The target is an archaeal DUF2153 domain-containing protein.

Target sequence: MEALNVNWVERSEKTLEELKELREKKDQDRLDRVRAMRFAFMALGQSLAGWMQWVNSPEVMSNFTKEELEEMSQTVLRMVEKFVEYDIEITNEGMQKGVAKQREQEHLGQQGNHFVI

Starting binder: LARLDKRIADLTPEEFDEYFDEVVDDLDEAWGELERAKGRYEPLLERRFREKGYSPEALERVLARGR

The predicted pose of the binder on its target:
Amino acid sequence: MEALNVNWVERSEKTLEELKELREKKDQDRLDRVRAMRFAFMALGQSLAGWMQWVNSPEVMSNFTKEELEEMSQTVLRMVEKFVEYDIEITNEGMQKGVAKQREQEHLGQQGNHFVI
Amino acid sequence: LARLDKRIADLTPEEFDEYFDEVVDDLDEAWGELERAKGRYEPLLERRFREKGYSPEALERVLARGR
Repeated sequence: MEALNVNWVERSEKTLEELKELREKKDQDRLDRVRAMRFAFMALGQSLAGWMQWVNSPEVMSNFTKEELEEMSQTVLRMVEKFVEYDIEITNEGMQKGVAKQREQEHLGQQGNHFVI
Repeated sequence: LARLDKRIADLTPEEFDEYFDEVVDDLDEAWGELERAKGRYEPLLERRFREKGYSPEALERVLARGR
């Protein structure tokens, strides 16, 4: 199911660079920084999902040891834990700004699909 | 973050800058972990395919999946 041919690895690299540039500008444009953080979280999350799809492919699973596959999975689990914490915090900022927070919570609930958690 | 017991909207500009810096640093670190994992395991897969005599077409399909 390759919808849209999006290269999320490339987008993740670009969005991280954009965050680093915003860090240097030192302005008061808080909403733009919140939006940039949310996009970065989403893009990196998509890259993680792609990694796990690759790890679960038959060609990868049949060519690595159980220990190696566990190491690959543990890398993702640590990152998922961080992303869940940040997405909750950023969504609560949206609640305080009013308009978008309930839709963002519904979106997060769907991303709660589990690897081994 | 201790400052997140308060809502993000209630942070001073200096407090928000610190929060933003922490998020950027943590996301960059997480990204680096993923990049290191890819750098370790993609070349290993290629080597193990070659050792097992997989066809060039099979190898390319799997490698293209990771791009």

Every structure and binding outcome here is predicted by computation, and none has been measured.

We need a binder at least as good as our current lead, the starting design. Does mutating its Leu1 to Met and Ile8 to Leu clear that bar?

Prediction: Yes, it matches the lead, which stays. In the binder's opening loop, position 1 only grazes the target either way. Leu8 trades a backbone hydrogen bond to target Arg30 and contact with Glu93 for packing against Ile90.

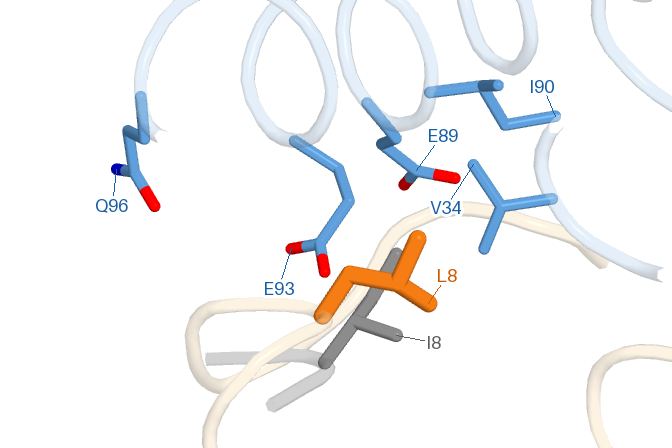
Ile8 to Leu, old side chain gray and new orange, with target residues including Ile90 and Glu93 in blue. Each close-up shows one of several predicted models, with close polar atoms joined by dashes; the discussion ignores those that don't recur across predictions.

Would Leu34 to Phe with Gly66 to Ala be a step backward?

Prediction: No, more like standing still. On the binder's first helix, Phe34 keeps target Ser47, Trp51 and Met79 and adds Val9 and Leu48. On the second, Ala66 settles against target Trp54. The extra contact brings no evident benefit, and neither mutation is kept.

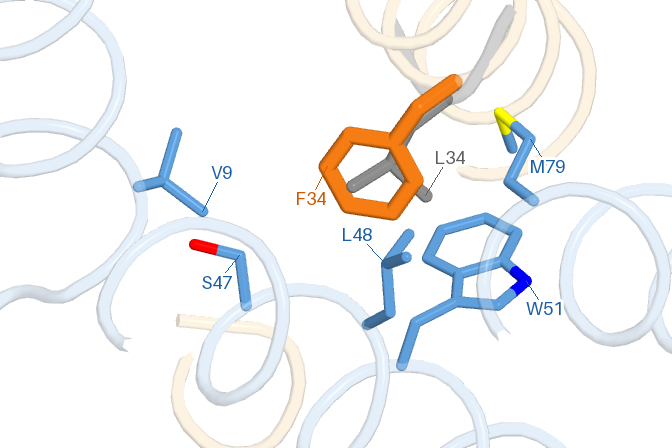
Leu34 to Phe among target Val9, Ser47, Leu48, Trp51 and Met79.

Does Asp25 to Pro with Lys38 to Leu make the better binder?

Prediction: No, a far worse one. Leu38 reaches target Trp8 and Trp54 as well as Trp51, but Pro25 loses the salt bridge to target Arg23. Proline also lacks the backbone hydrogen a helix needs, making it the likelier culprit, though neither mutation is tested alone.

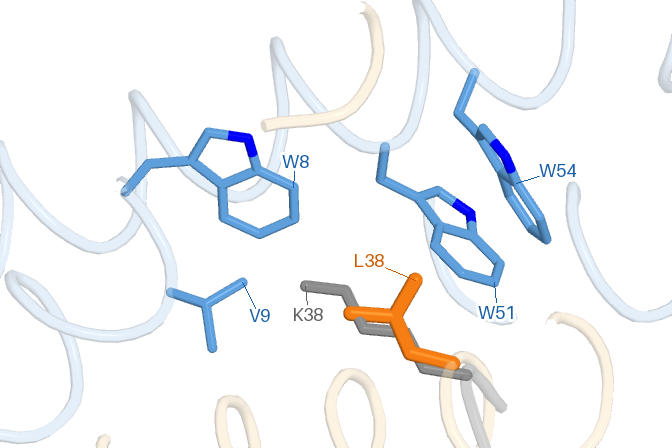
Lys38 to Leu beside target Trp8, Trp51 and Trp54.

Can Val24 to Tyr with Leu27 to Val at least equal the current lead?

Prediction: No, it falls short. Tyr24 adds contact with target Lys20, while binder Asp28 loses its salt bridge to that lysine. Val27 keeps target Phe83 but exchanges Leu44 for Phe41. Either a crowding ring or a shortened hydrophobic side chain could be responsible.

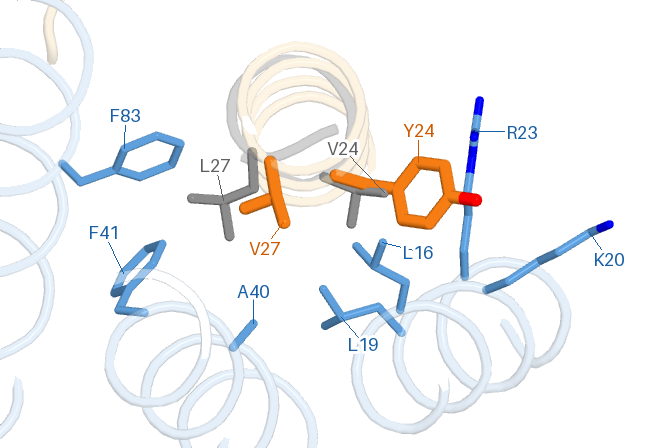
Val24 to Tyr and Leu27 to Val with target Lys20, Arg23, Phe41 and Phe83.

Would Phe20 to Gly with Arg65 to His set the binder back?

Prediction: Yes, modelled binding worsens greatly. Phe20 nestles among target Leu19, Leu22, Arg23, Arg33 and Met37, a pocket that glycine leaves nearly empty. His65 swaps a salt bridge with target Glu59 for contact with Trp54. Since binder Arg61 takes over that bridge, the missing ring is the more plausible cause.

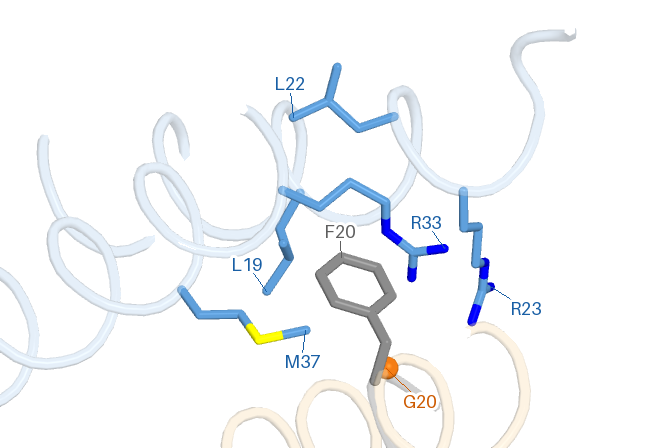
Phe20 to Gly amid target Leu19, Leu22, Arg23, Arg33 and Met37.

Is the variant with Phe20 to Tyr and Leu45 to Val the better binder?

Prediction: No, it is worse. Tyr20 keeps the pocket contacts and hydrogen-bonds to the backbone of target Leu19. Farther along the first helix, Val45 holds target Trp54 and Phe64 but loses Val60 and Asn63. This step alone cannot separate the two effects.

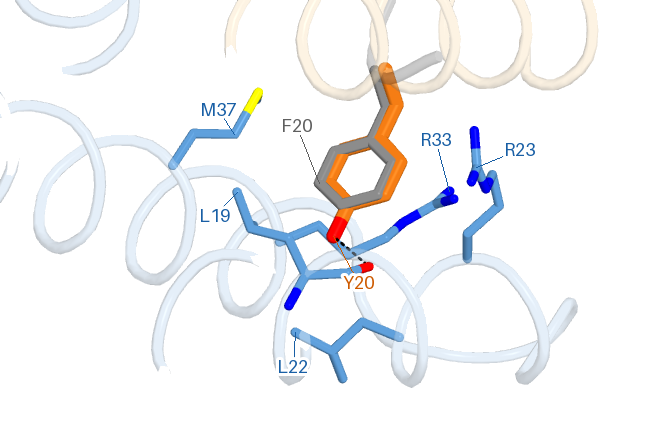
Phe20 to Tyr with target Leu19, Arg33 and Met37.

Does Phe20 to Tyr by itself meet the current lead's standard?

Prediction: Yes, it draws level, without replacing the lead. The ring fills the same pocket, and the hydrogen bond to target Leu19 brings no clear advantage. Suspicion for the previous loss shifts to Val45.

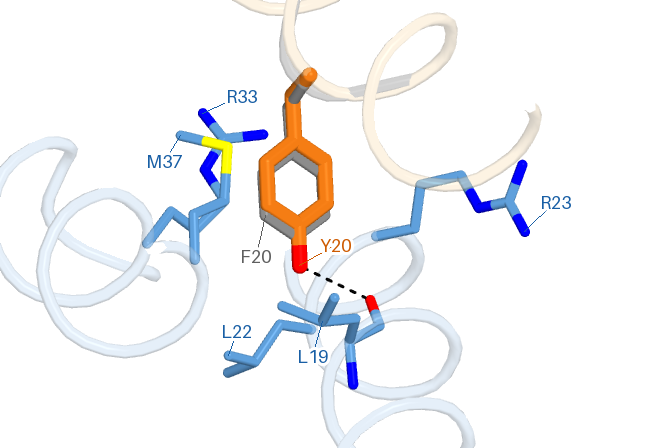
Phe20 to Tyr beside target Leu19, Leu22 and Arg23.

Would we lose ground with Ile8 to Leu and Tyr41 to Phe?

Prediction: No, we stay about where we are. This time Leu8 retains the backbone bond to target Arg30. Phe41 gives up target Trp51 and the hydrogen bond to Glu71 but still lies against Phe64, Glu68, Glu71 and Met72, suggesting the hydroxyl is dispensable.

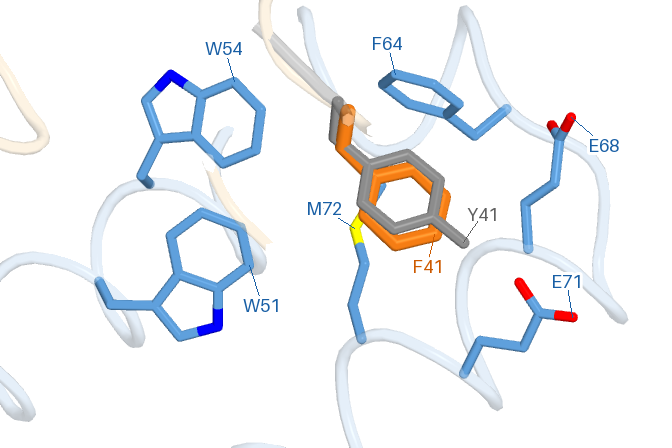
Tyr41 to Phe among target Trp51, Phe64, Glu68, Glu71 and Met72.

Does Asp26 to Glu improve on the current lead?

Prediction: No, the two are comparable. Either acid reaches from the first helix to touch and hydrogen-bond with target Tyr86, so the added length seems to change little.

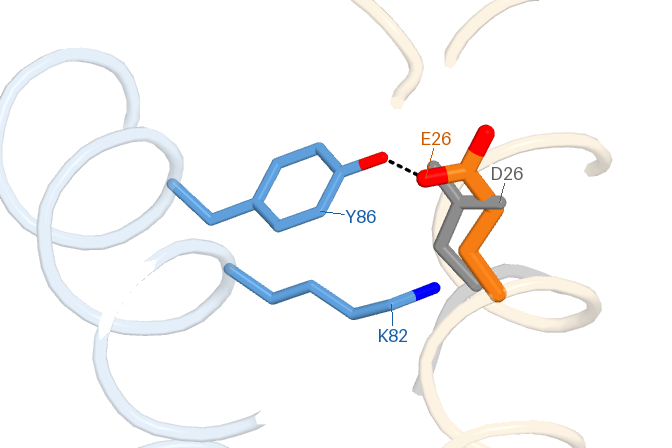
Asp26 to Glu near target Lys82 and Tyr86.

We still need to match the current lead. Does Leu45 to Val alone manage it?

Prediction: No, it comes up short. Contact with target Val60 and Asn63 disappears again, and now the mutation is isolated. Valine is probably too short to span this patch, and its branching near the backbone also suits a helix less well.

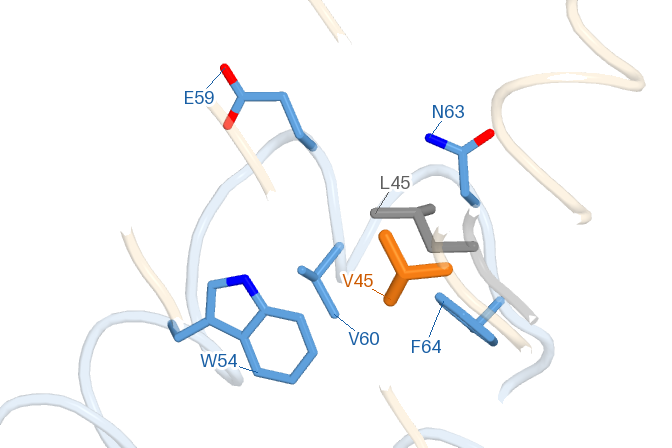
Leu45 to Val with target Trp54, Val60, Asn63 and Phe64.

Would Arg7 to Gln be a move backward?

Prediction: No, more of a move sideways. This loop residue goes from resting against target Gln96 to hydrogen-bonding with it, apparently an even exchange.

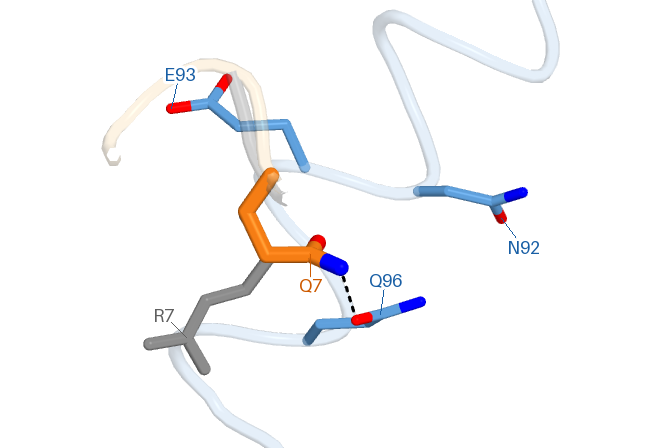
Arg7 to Gln near target Asn92, Glu93 and Gln96.

Does Arg7 to Tyr give the better binder?

Prediction: No, a comparable one. Tyrosine leaves target Gln96 and only brushes Asn92, which suggests that the interface depends little on this side chain.

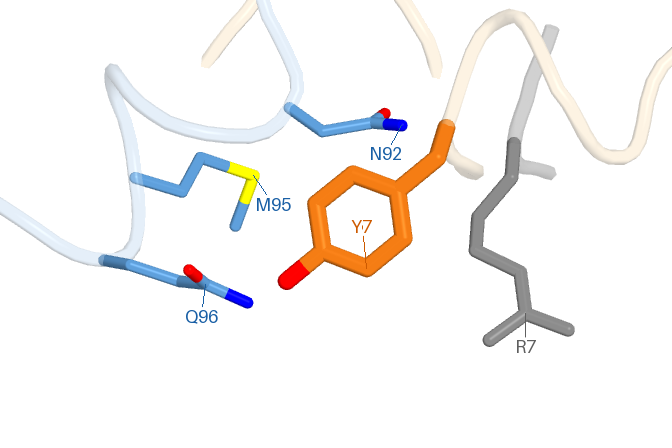
Arg7 to Tyr near target Asn92, Met95 and Gln96.

Is Ala9 to Lys with Asp26 to Gln at least as good as the current lead?

Prediction: Yes, about equal. Loop position 9 remains at the fringe of target Arg30 and Glu93. Gln26 stays against target Tyr86 but moves its hydrogen bond to Lys82, so a negative charge appears optional here.

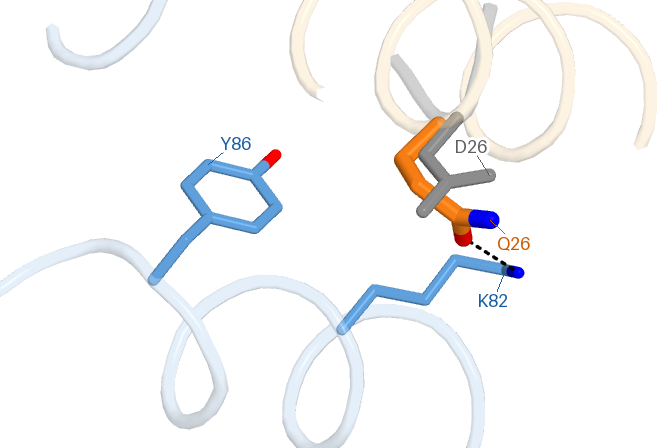
Asp26 to Gln beside target Lys82 and Tyr86.

Would Val62 to Lys be a setback?

Prediction: No, little changes. This second-helix position loses its backbone hydrogen bond to target Trp54 and most of its contact with Glu59. The contacts do not explain why that costs so little.

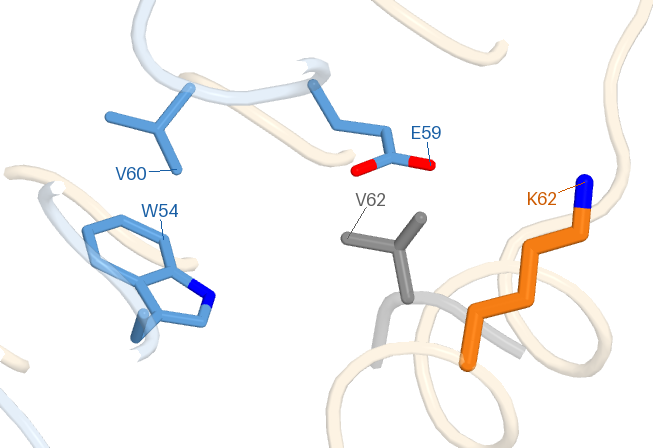
Val62 to Lys with target Trp54, Glu59 and Val60.

Does Ile8 to Asn with Ala9 to His come out ahead?

Prediction: No, it comes out level. Asn8 leaves target Arg30 and Glu93 for contact with Asn92 and a backbone hydrogen bond to Gln96, while His9 finds no lasting partner. The loop seems to tolerate several arrangements.

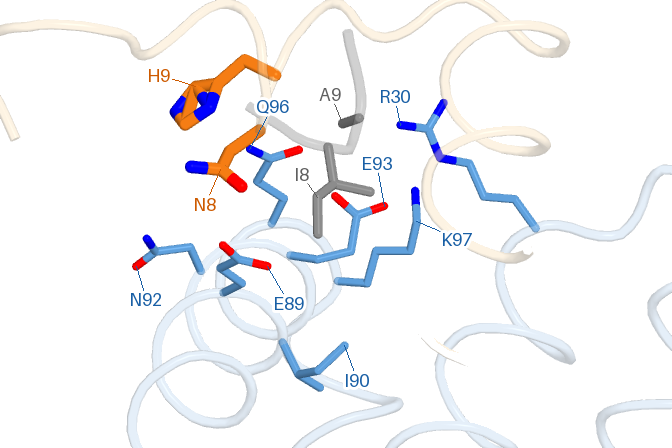
Ile8 to Asn and Ala9 to His near target Arg30, Asn92, Glu93 and Gln96.

Can Ala9 to Pro with Phe20 to Tyr hold its own against the current lead?

Prediction: Yes, it matches it, and the starting design remains the lead. Tyr20 again bonds to the backbone of target Leu19, and Pro9 skims target Arg30 and Glu93. Unlike Pro25, this proline sits in a loop, which may be why it is tolerated.

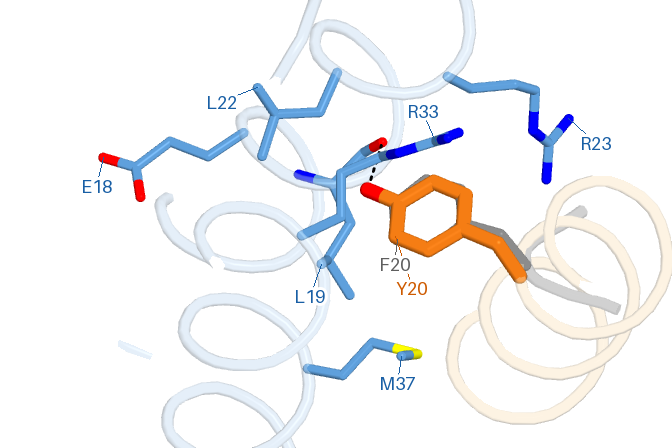
Phe20 to Tyr among target Leu19, Leu22, Arg33 and Met37.

Would Glu42 to Ile be a step backward?

Prediction: No, a step forward, and this variant becomes the current lead. From the first helix, glutamate touches only target Trp54, whereas isoleucine lies against both Trp51 and Trp54. A hydrophobic side chain probably suits these rings better than a charged one that prefers water.

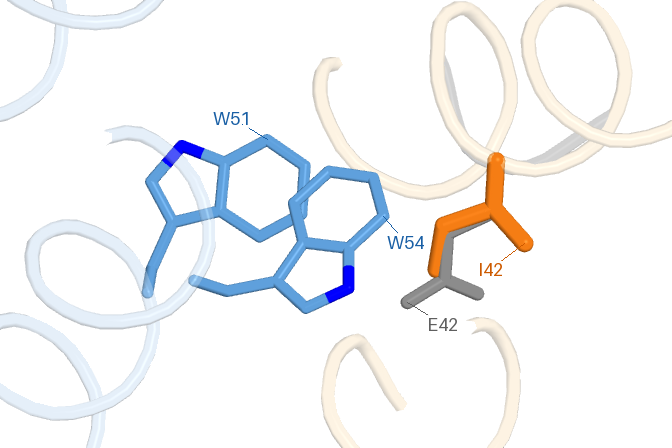
Glu42 to Ile beside target Trp51 and Trp54.

With Ile42 in place, does adding Ala37 to Lys and Leu44 to Arg make the better binder?

Prediction: Yes, it is better, and both mutations are kept. Where alanine meets only target Trp51, Lys37 also stretches along Met72 and Val76 and hydrogen-bonds to the backbone of Glu71 and Gln74. Arg44 preserves contact with target Phe64 and adds a salt bridge to Glu68. Each offers a stem for packing and a charged tip, so either or both may account for the gain.

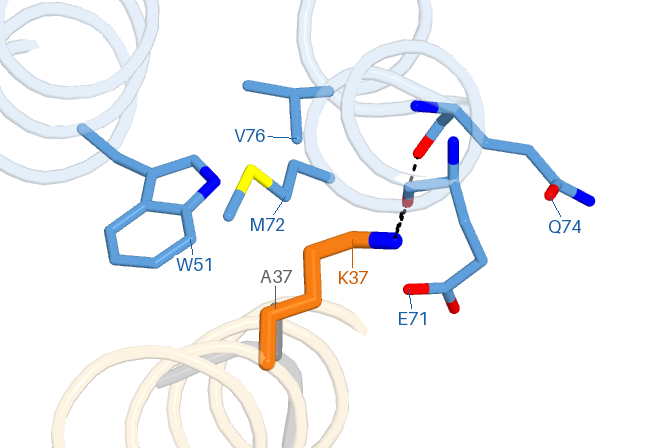
Ala37 to Lys with target Trp51, Glu71, Met72, Gln74 and Val76.

The best design overall carries Glu42 to Ile, Ala37 to Lys and Leu44 to Arg. It is predicted to bind far better than the start, with a confidently modelled interface.

Final binder: LARLDKRIADLTPEEFDEYFDEVVDDLDEAWGELERKKGRYIPRLERRFREKGYSPEALERVLARGR

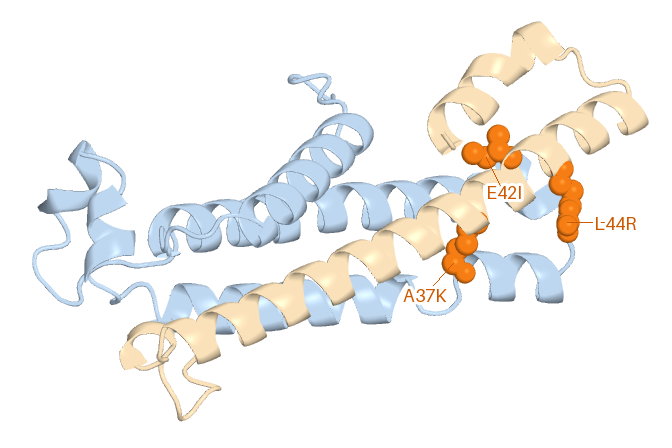
The final complex, target pale blue and binder pale orange, with side chains that differ from the start as orange spheres.

So what does this target want? The predictions favor a long helix with an aromatic ring, Phe or Tyr, at binder position 20, leucine's reach at 45, and a hydrophobic residue such as Ile at 42 against target Trp51 and Trp54. As a pair, long positive side chains at binder positions 37 and 44 are also favored. In the final model, binder Phe16, Leu27, Trp31 and Tyr41 supply further packing, while Asp25 and Asp28 pair with target Arg23 and Lys20.

The binder's opening loop and position 26 accept the substitutions tried without improving. The predictions argue against valine at 45 and, less certainly because these mutations come in pairs, against glycine at 20, proline at 25, and a bulky residue at 24 combined with a shorter one at 27.